# Designing a minibinder against an RNA polymerase sigma subunit

The binder covers a largely helical surface of RNA polymerase subunit sigma, where aromatic and aliphatic side chains lie among polar and positively charged ones. The binder has 67 residues in three helices, and the first two helices supply most of its starting contacts.

Target sequence: MSDLSDEALMERVQKGETHLLELLIKRYEKPLFAYAFRVVQQRNAAEDAFQETFLRVFRKRDSYKVGALFRPWLYTICLNTCRDALRARSRRPEAELEKAALFVADAQPGPETLSSQTMLAERIRTAIERLPDKQREVFLLSYYQQLQYPEISEILEIPVGTVKSRMFHASRFLAEQLKDYRES

Starting binder: MLKNFKTKREREEYEYLQDVEEIAKEYTDDPEEIEYLLLIQLYLLLVREGNIPSKQAAINFIEAYFQ

Co-folded model of the target and the binder:
């Protein structure tokens, strides 16, 4: 059971062995939660998006095409779940309050968080958050999830050439955001 | 050139950097810009994995490409 591919597990889930979905949940709980958190930028929303993603996988299990790659299909569902959550949040003031609270909460770091390594990690996180939305979508899937460009093209429903141009411009943007670090 | 990798993660990170280089070559002919983009991306990968070099070691690594 634990040696089966994601695709083999998903085929058996389709055939009624729905308890095998727990194996896919365990395989993806860390990387998928990390992705959801980077997209929605709130822990509770990321937990909800992770859980809703696998509920949608179960509900949509018959639409999974046997032989297709599971991982791009999973991240497509997760992204759509995150987008739904973000749309619901933008209709409520708490989205703006959450951003403000996040910035304020990190304003007074302790001695270990004042190290040059901690300040640089925070600067990198901020630079990634400042990416234009379309560039950040591609960058998160490539940089953090190590998805290949054709897979990202499928997830985002954009041409591979667009994936490539967005990655280049994201890379250039991040290099500009961090160039002062070279000089210091 | 094929390198020896200890983990799947190291291989994926190397392939990520190769993809960034190939794309940069499509958009610029400036070898210094290509090298700078790669250095920043390598630095991002190092920090992401918690294997943060000292500030001076990171600066020296980046500066070696621009000497």
């Amino acid at each position: 059971m634990s040696d089966l591919s994601d695709e083999a597990l998903m085929e058996r889930v389709q055939k009624g062995e729905t308890h095998l979905l727990e194996l896919l949940i365990k395989r993806y709980e860390k990387p998928l939660f990390a992705y959801a958190f980077r997209v929605v930028q709130q822990r509770n929303a990321a937990e909800d998006a992770f859980q809703e993603t696998f509920l949608r996988v179960f509900r949509k299990r018959d639409s999974y095409k046997v032989g297709a790659l599971f991982r791009p299909w999973l991240y497509t569902i997760c992204l759509n779940t995150c987008r739904d959550a973000l749309r619901a949040r933008s209709r409520r003031p708490e989205a703006e309050l959450e951003k403000a609270a996040l910035f304020v909460a990190d304003a007074q770091p302790g001695p270990e968080t004042l190290s040059s390594q901690t300040m640089l990690a925070e600067r990198i996180r901020t630079a990634i958050e400042r990416l234009p939305d379309k560039q950040r979508e591609v960058f998160l899937l490539s940089y953090y999830q190590q998805l290949q460009y054709p897979e990202i093209s499928e997830i985002l429903e954009i041409p591979v050439g667009t994936v490539k141009s967005r990655m280049f411009h994201a890379s250039r943007f991040l290099a500009e955001q961090l160039k002062d670090y070279r000089e210091s | 050139m094929l390198k020896n990798f200890k983990t799947k993660r190291e291989r994926e990170e190397y392939e990520y950097l190769q993809d960034v280089e190939e794309i940069a070559k499509e958009y610029t002919d400036d070898p210094e810009e290509i090298e700078y983009l790669l250095l920043i991306q390598l630095y991002l990968l190092l920090v992401r994995e918690g294997n943060i070099p000292s500030k001076q070691a990171a600066i020296n690594f980046i500066e070696a490409y621009f000497q």

Every structure and binding outcome here is a computational prediction, and none comes from an assay. Each variant is made from the best design so far, called the parent, and compared with it. Replacements are always in the binder.

1. Q: Gln41, in binder helix 2, hydrogen-bonds to target Ser171. What does Q41I do? A: It is predicted to diminish binding greatly. The variant has no reliably modelled pose, so its contacts are unknown. Isoleucine's side chain cannot form the hydrogen bond, and its branched shape may also fit poorly.

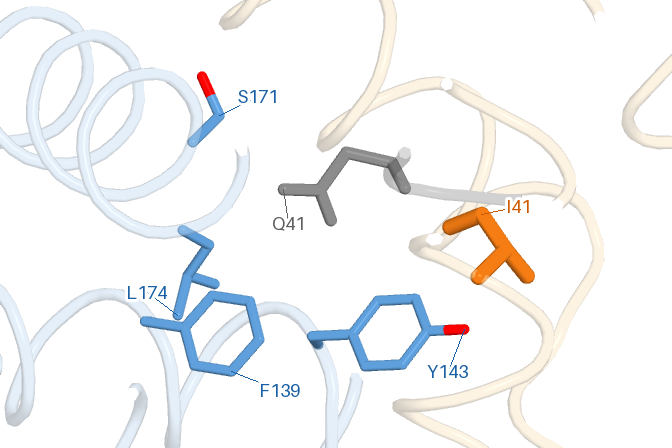
Q41I is shown near target Phe139, Tyr143, Ser171 and Leu174, with the old side chain gray, the new one orange and target residues blue. These views use one predicted model apiece and draw its polar contacts as dashes; some don't hold up in repeat predictions, and the text doesn't count them.

2. Q: Binder Glu26 and Glu33 form salt bridges with target Lys164 and Arg172, respectively. How does E26N with E33A fare? A: The pair ranks far lower, and its placement is uncertain. Removing negative charges opposite a positive patch is a plausible cause, though the two replacements cannot be judged separately.

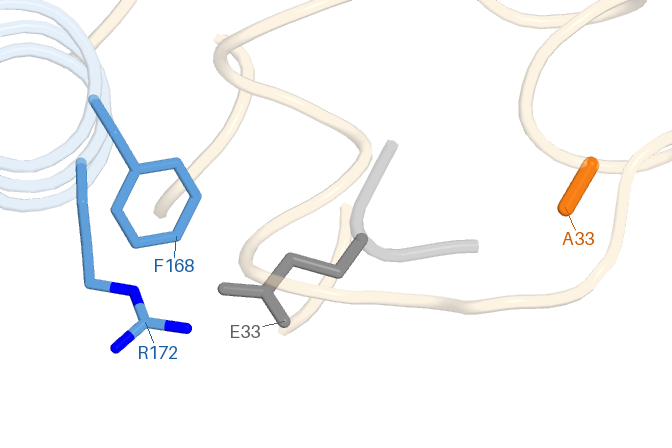
E33A is overlaid on the parent's pose beside target Phe168 and Arg172.

3. Q: Asp19, in binder helix 1, rests against target Tyr149. What follows from D19W? A: The predicted effect is negative, and no dependable pose emerges. Although tryptophan can stack with tyrosine, it may be too bulky for this site.

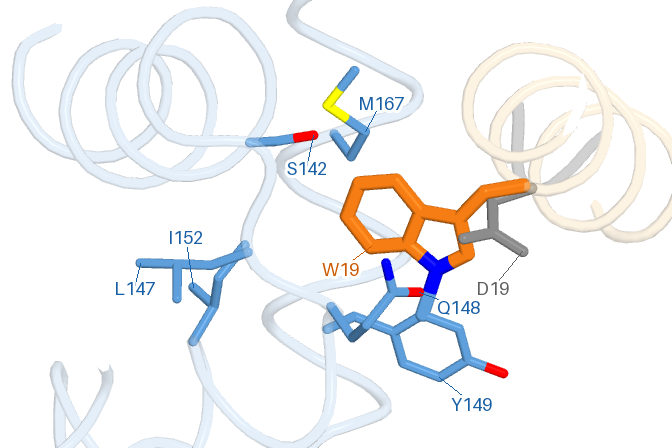
D19W appears among target residues including Gln148, Tyr149 and Met167.

4. Q: Tyr27, in binder helix 1, lies against target Ser165 and Phe168. How does the aromatic exchange Y27W compare? A: It is disfavored by the calculation. Its contacts are unresolved, but the wider ring system may not fit where tyrosine does.

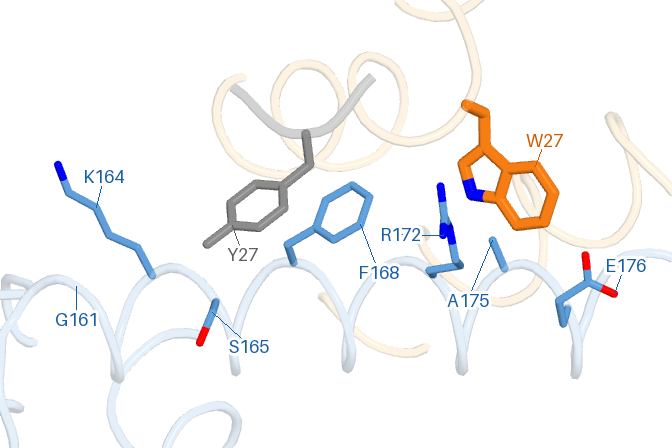
Y27W is laid onto the parent's pose near target Lys164, Ser165, Phe168 and Arg172.

5. Q: Leu44, in binder helix 2, touches target Ile124 and Tyr143, and its backbone hydrogen-bonds to that tyrosine. What happens with L44D? A: It is expected to hurt badly, and the binder cannot be placed reliably. The likely reason is that a short, charged side chain gives up hydrophobic packing and is costly to strip of water.

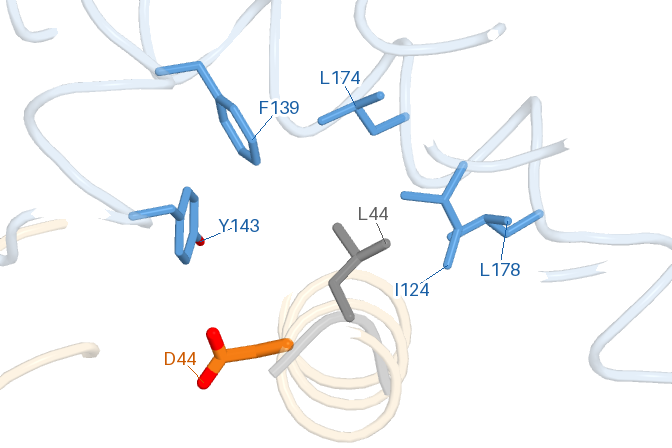
L44D is shown with target Ile124, Phe139, Tyr143, Leu174 and Leu178.

6. Q: Binder Ala24 touches target Phe168, binder Leu44 meets target Ile124 and Tyr143, and Glu63 in binder helix 3 has no lasting target contact. What comes of A24L, L44R and E63D together? A: The variant ranks far lower and lacks a trustworthy pose. Arginine may suit the hydrophobic patch as poorly as aspartate, although the other replacements could contribute.

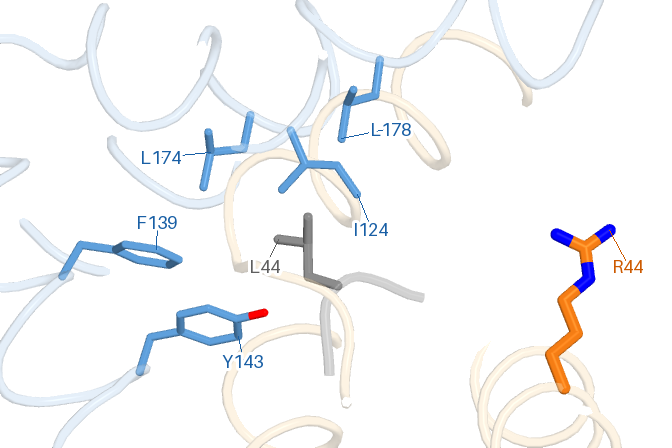
L44R is superimposed on the parent's pose among target Ile124, Phe139, Tyr143, Leu174 and Leu178.

7. Q: Ile59, in binder helix 3, makes no consistent contact with the target. Does I59K matter? A: The predicted effect is strongly negative. No clear pose results, and interface contacts do not explain the loss. Isoleucine may help hold the binder's helices together, a job to which charged lysine is ill suited.

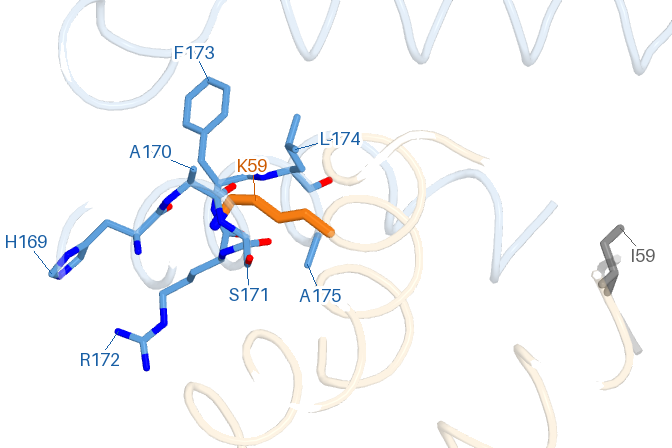
I59K is placed on the parent's pose, with the target stretch from His169 to Ala175 drawn.

8. Q: Binder Ile23 touches target Tyr149, Lys164 and Phe168, while binder Glu33 pairs with target Arg172 and binder Tyr43 meets target Tyr181. What do I23L, E33L and Y43I do together? A: They are predicted to diminish binding, and the new contacts cannot be read reliably. The lost charge or either change in shape could be responsible.

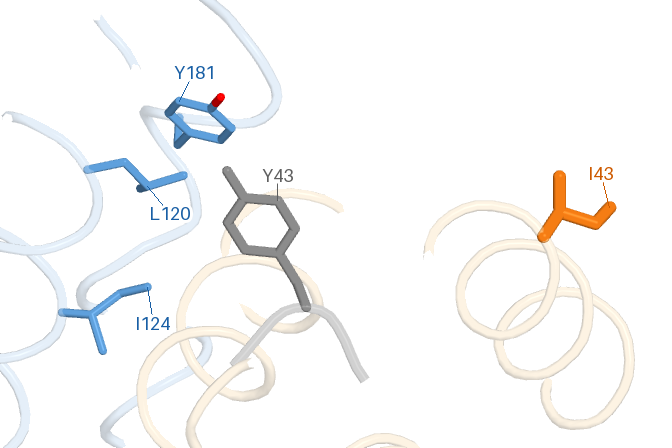
Y43I is overlaid on the parent's pose near target Leu120, Ile124 and Tyr181.

9. Q: Glu33, in binder helix 2, bridges to target Arg172, whereas Ala58 and Phe66 in helix 3 have no regular target partner. How does the combination E33P, A58G and F66N rank? A: It ranks far lower, with no settled pose. Beyond the lost salt bridge, the fold may suffer, since proline and glycine tend to destabilize helices and asparagine cannot pack like phenylalanine.

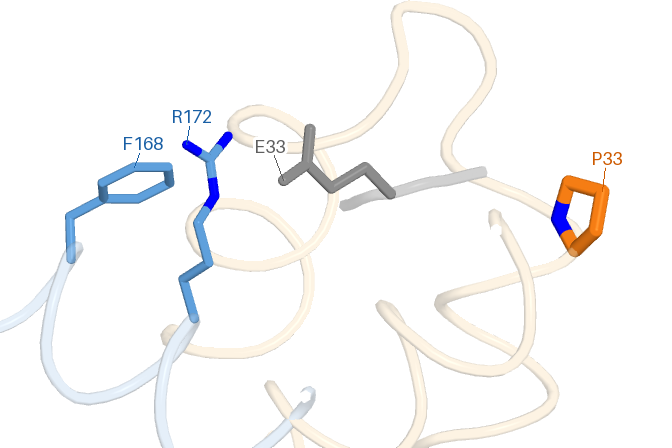
E33P is set on the parent's pose beside target Phe168 and Arg172.

10. Q: Tyr36, in binder helix 2, hydrogen-bonds to the backbone of target Ala175 and lies against Ala175, Lys179 and Arg182. What is the effect of Y36F? A: It is expected to hurt, and its pose is uncertain. Phenylalanine lacks only the hydroxyl, which suggests that the hydrogen bond matters.

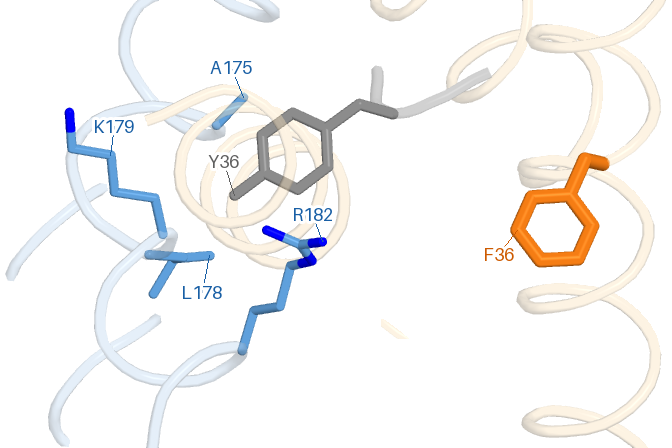
Y36F is laid onto the parent's pose with target Ala175, Leu178, Lys179 and Arg182.

11. Q: Ile52, in the binder loop between helices 2 and 3, leans on target Gln117. What does I52P bring? A: It is predicted to boost binding, and this variant becomes the parent. Pro52 only grazes Gln117, so added contact does not explain the gain. Proline restricts the backbone and may steady the loop in a useful shape.

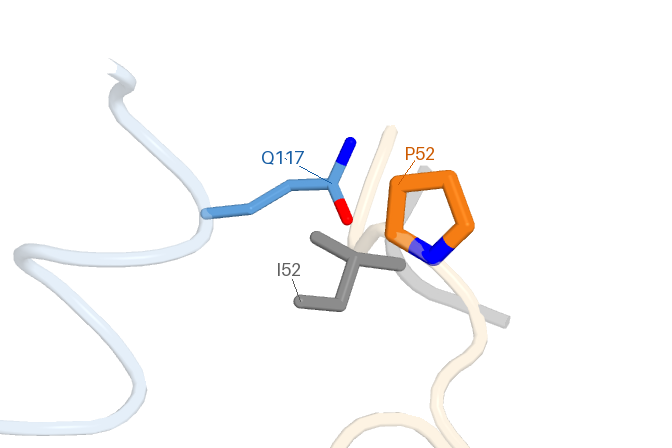
I52P is shown beside target Gln117.

12. Q: Leu39 sits in binder helix 2 without a persistent target contact. How does L39Y fare? A: It is strongly disfavored by the calculation and yields no dependable pose. The contacts offer no explanation, but a larger, more polar side chain might disturb the binder's own packing.

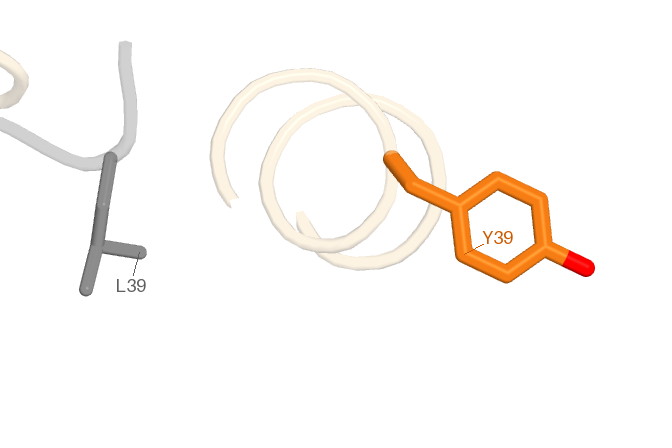
L39Y is overlaid on the parent's pose, with no target residue close enough to draw.

13. Q: Binder Asp19 touches target Tyr149, binder Val20 brushes target Tyr149 and Met167, and Arg48 in binder helix 2 lies against target Tyr143 and Tyr144. What results from D19Y, V20L and R48L? A: The set is predicted to diminish binding sharply, and its placement is unresolved. Extra bulk in helix 1 could be at fault, echoing D19W, as could the loss of arginine's long reach along the tyrosines.

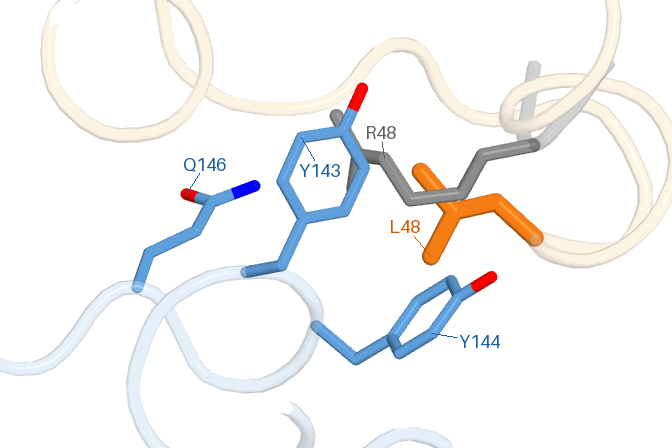
R48L appears with target Tyr143, Tyr144 and Gln146.

14. Q: Binder Tyr27 meets target Ser165 and Phe168, binder Glu33 pairs with target Arg172, and binder Leu44 touches target Ile124 and Tyr143. What about Y27E, E33A and L44S together? A: They are expected to hurt greatly, and no reliable pose is found. An aromatic ring, a salt bridge and a hydrophobic contact are removed at once, so none can be singled out. Still, every variant with a polar or charged residue at position 44 ranks far lower.

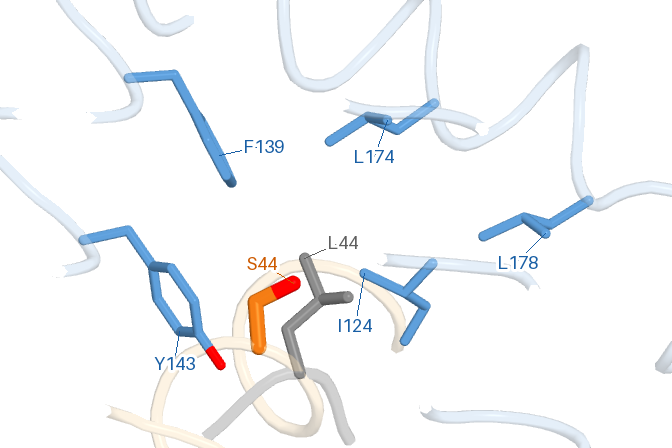
L44S is shown among target Ile124, Phe139, Tyr143, Leu174 and Leu178.

15. Q: Binder Leu42 in helix 2 and Asn51 in the following loop have no stable target contact, while loop residue Pro53 just reaches target Gln117. How do L42I, N51L and P53A compare with the parent? A: The variant ranks higher, and all three replacements are carried forward. Ile42 still lacks a target partner, Leu51 brushes target Gln117, and Ala53 lightly touches target Gln117 and Leu120. Binder Leu44 also gains contact with target Phe139. Together the replacements may seat helix 2 better against the hydrophobic patch.

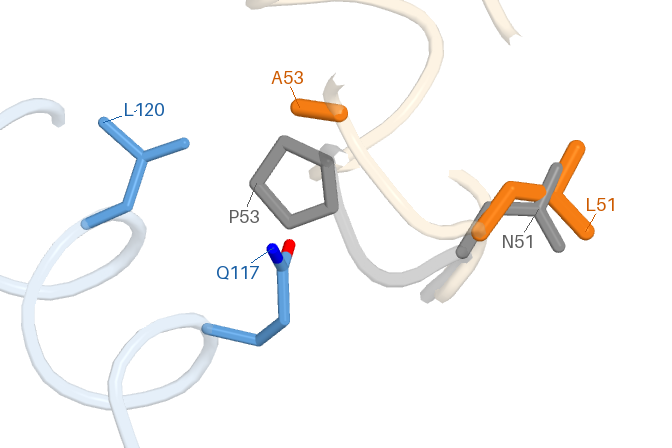
P53A and N51L are shown near target Gln117 and Leu120.

16. Q: Neither Glu21 in binder helix 1 nor Ser54 in the loop keeps contact with the target. What do E21Y and S54T do? A: The pair is favored by the calculation, and the variant becomes the parent. Neither new residue engages the target steadily, so contacts leave the gain unexplained. An effect on the binder's own structure is possible.

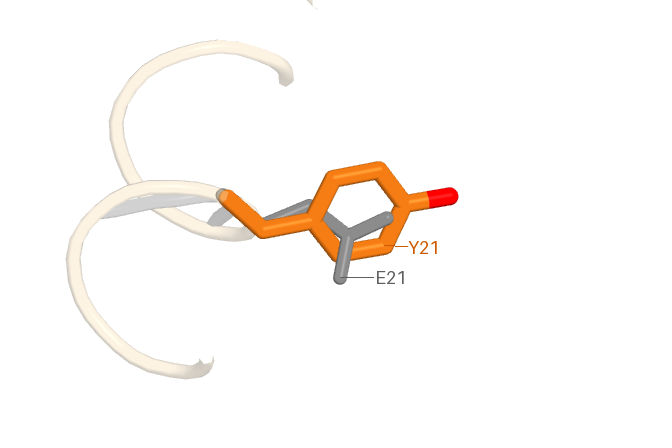
E21Y is shown with no target residue near enough to draw.

17. Q: Tyr43, in binder helix 2, rests on target Tyr181. What happens with Y43L? A: The variant ranks about the same, so the parent is kept. Leu43 also rests on Tyr181, suggesting that this contact does not require an aromatic ring. Elsewhere, the backbone of binder Ala53 gains a hydrogen bond to target Gln117, while binder Glu15 loses its hydrogen bond to target Gln148.

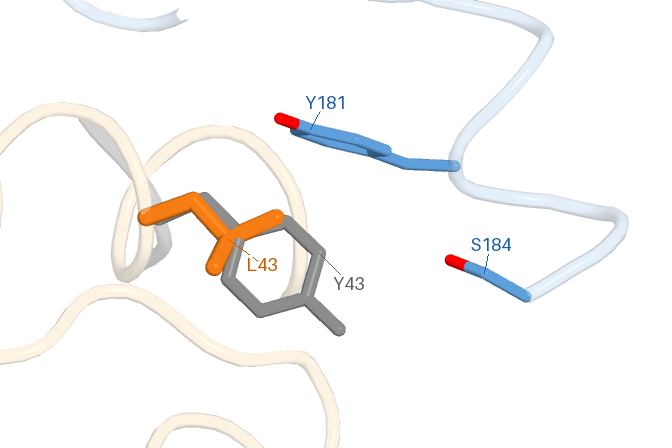
Y43L appears beside target Tyr181 and Ser184.

The best design overall is variant 16, which carries E21Y, L42I, N51L, I52P, P53A and S54T. It ranks far higher than the starting binder, and its interface is predicted with confidence.

Final binder: MLKNFKTKREREEYEYLQDVYEIAKEYTDDPEEIEYLLLIQIYLLLVREGLPATKQAAINFIEAYFQ

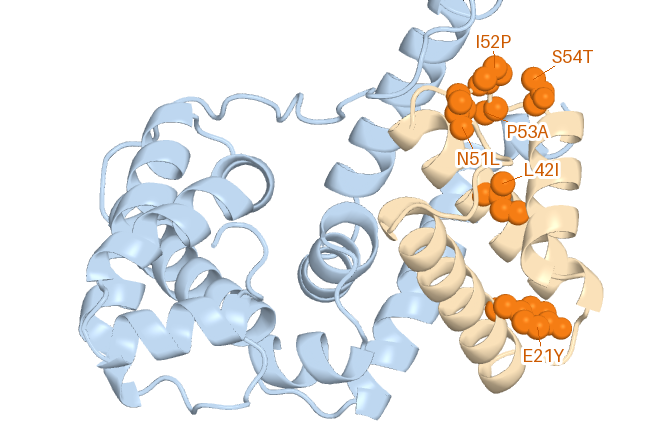
The whole final complex shows the target in pale blue and the binder in pale orange, with side chains that differ from the start as orange spheres.

Against this target, the predictions favor a hydrophobic face on binder helix 2. Leu44 meets target Ile124, Phe139 and Tyr143, supported by binder Leu37, Ile40, Leu45 and Val47, and position 43 accepts tyrosine or leucine against target Tyr181. In helix 1, binder Tyr16, Ile23 and Tyr27 cover the surface around target Tyr143, Tyr149 and Phe168. Tryptophan is disfavored in place of binder Asp19 or Tyr27.

The favored design also has specific polar partners. Binder Glu33 pairs with target Arg172, binder Glu15 bonds to target Gln148, and binder Tyr36 and Arg48 reach the target backbone at Ala175 and Tyr143, respectively. Glutamine is preferred to isoleucine at binder position 41, although its starting hydrogen bond is not among the final contacts.

Every predicted gain includes a replacement in the binder loop at positions 51 to 54, where the Leu51 backbone ends up hydrogen-bonded to target Gln117, but only I52P is tested alone. The predictions thus favor proline at position 52 and refinement of this loop while the helical contacts are preserved. They argue against polar or charged side chains at position 44, removing the Tyr36 hydroxyl, neutralizing Glu26 and Glu33 together, and placing tyrosine at 39 or lysine at 59, where the binder's own fold may be at stake.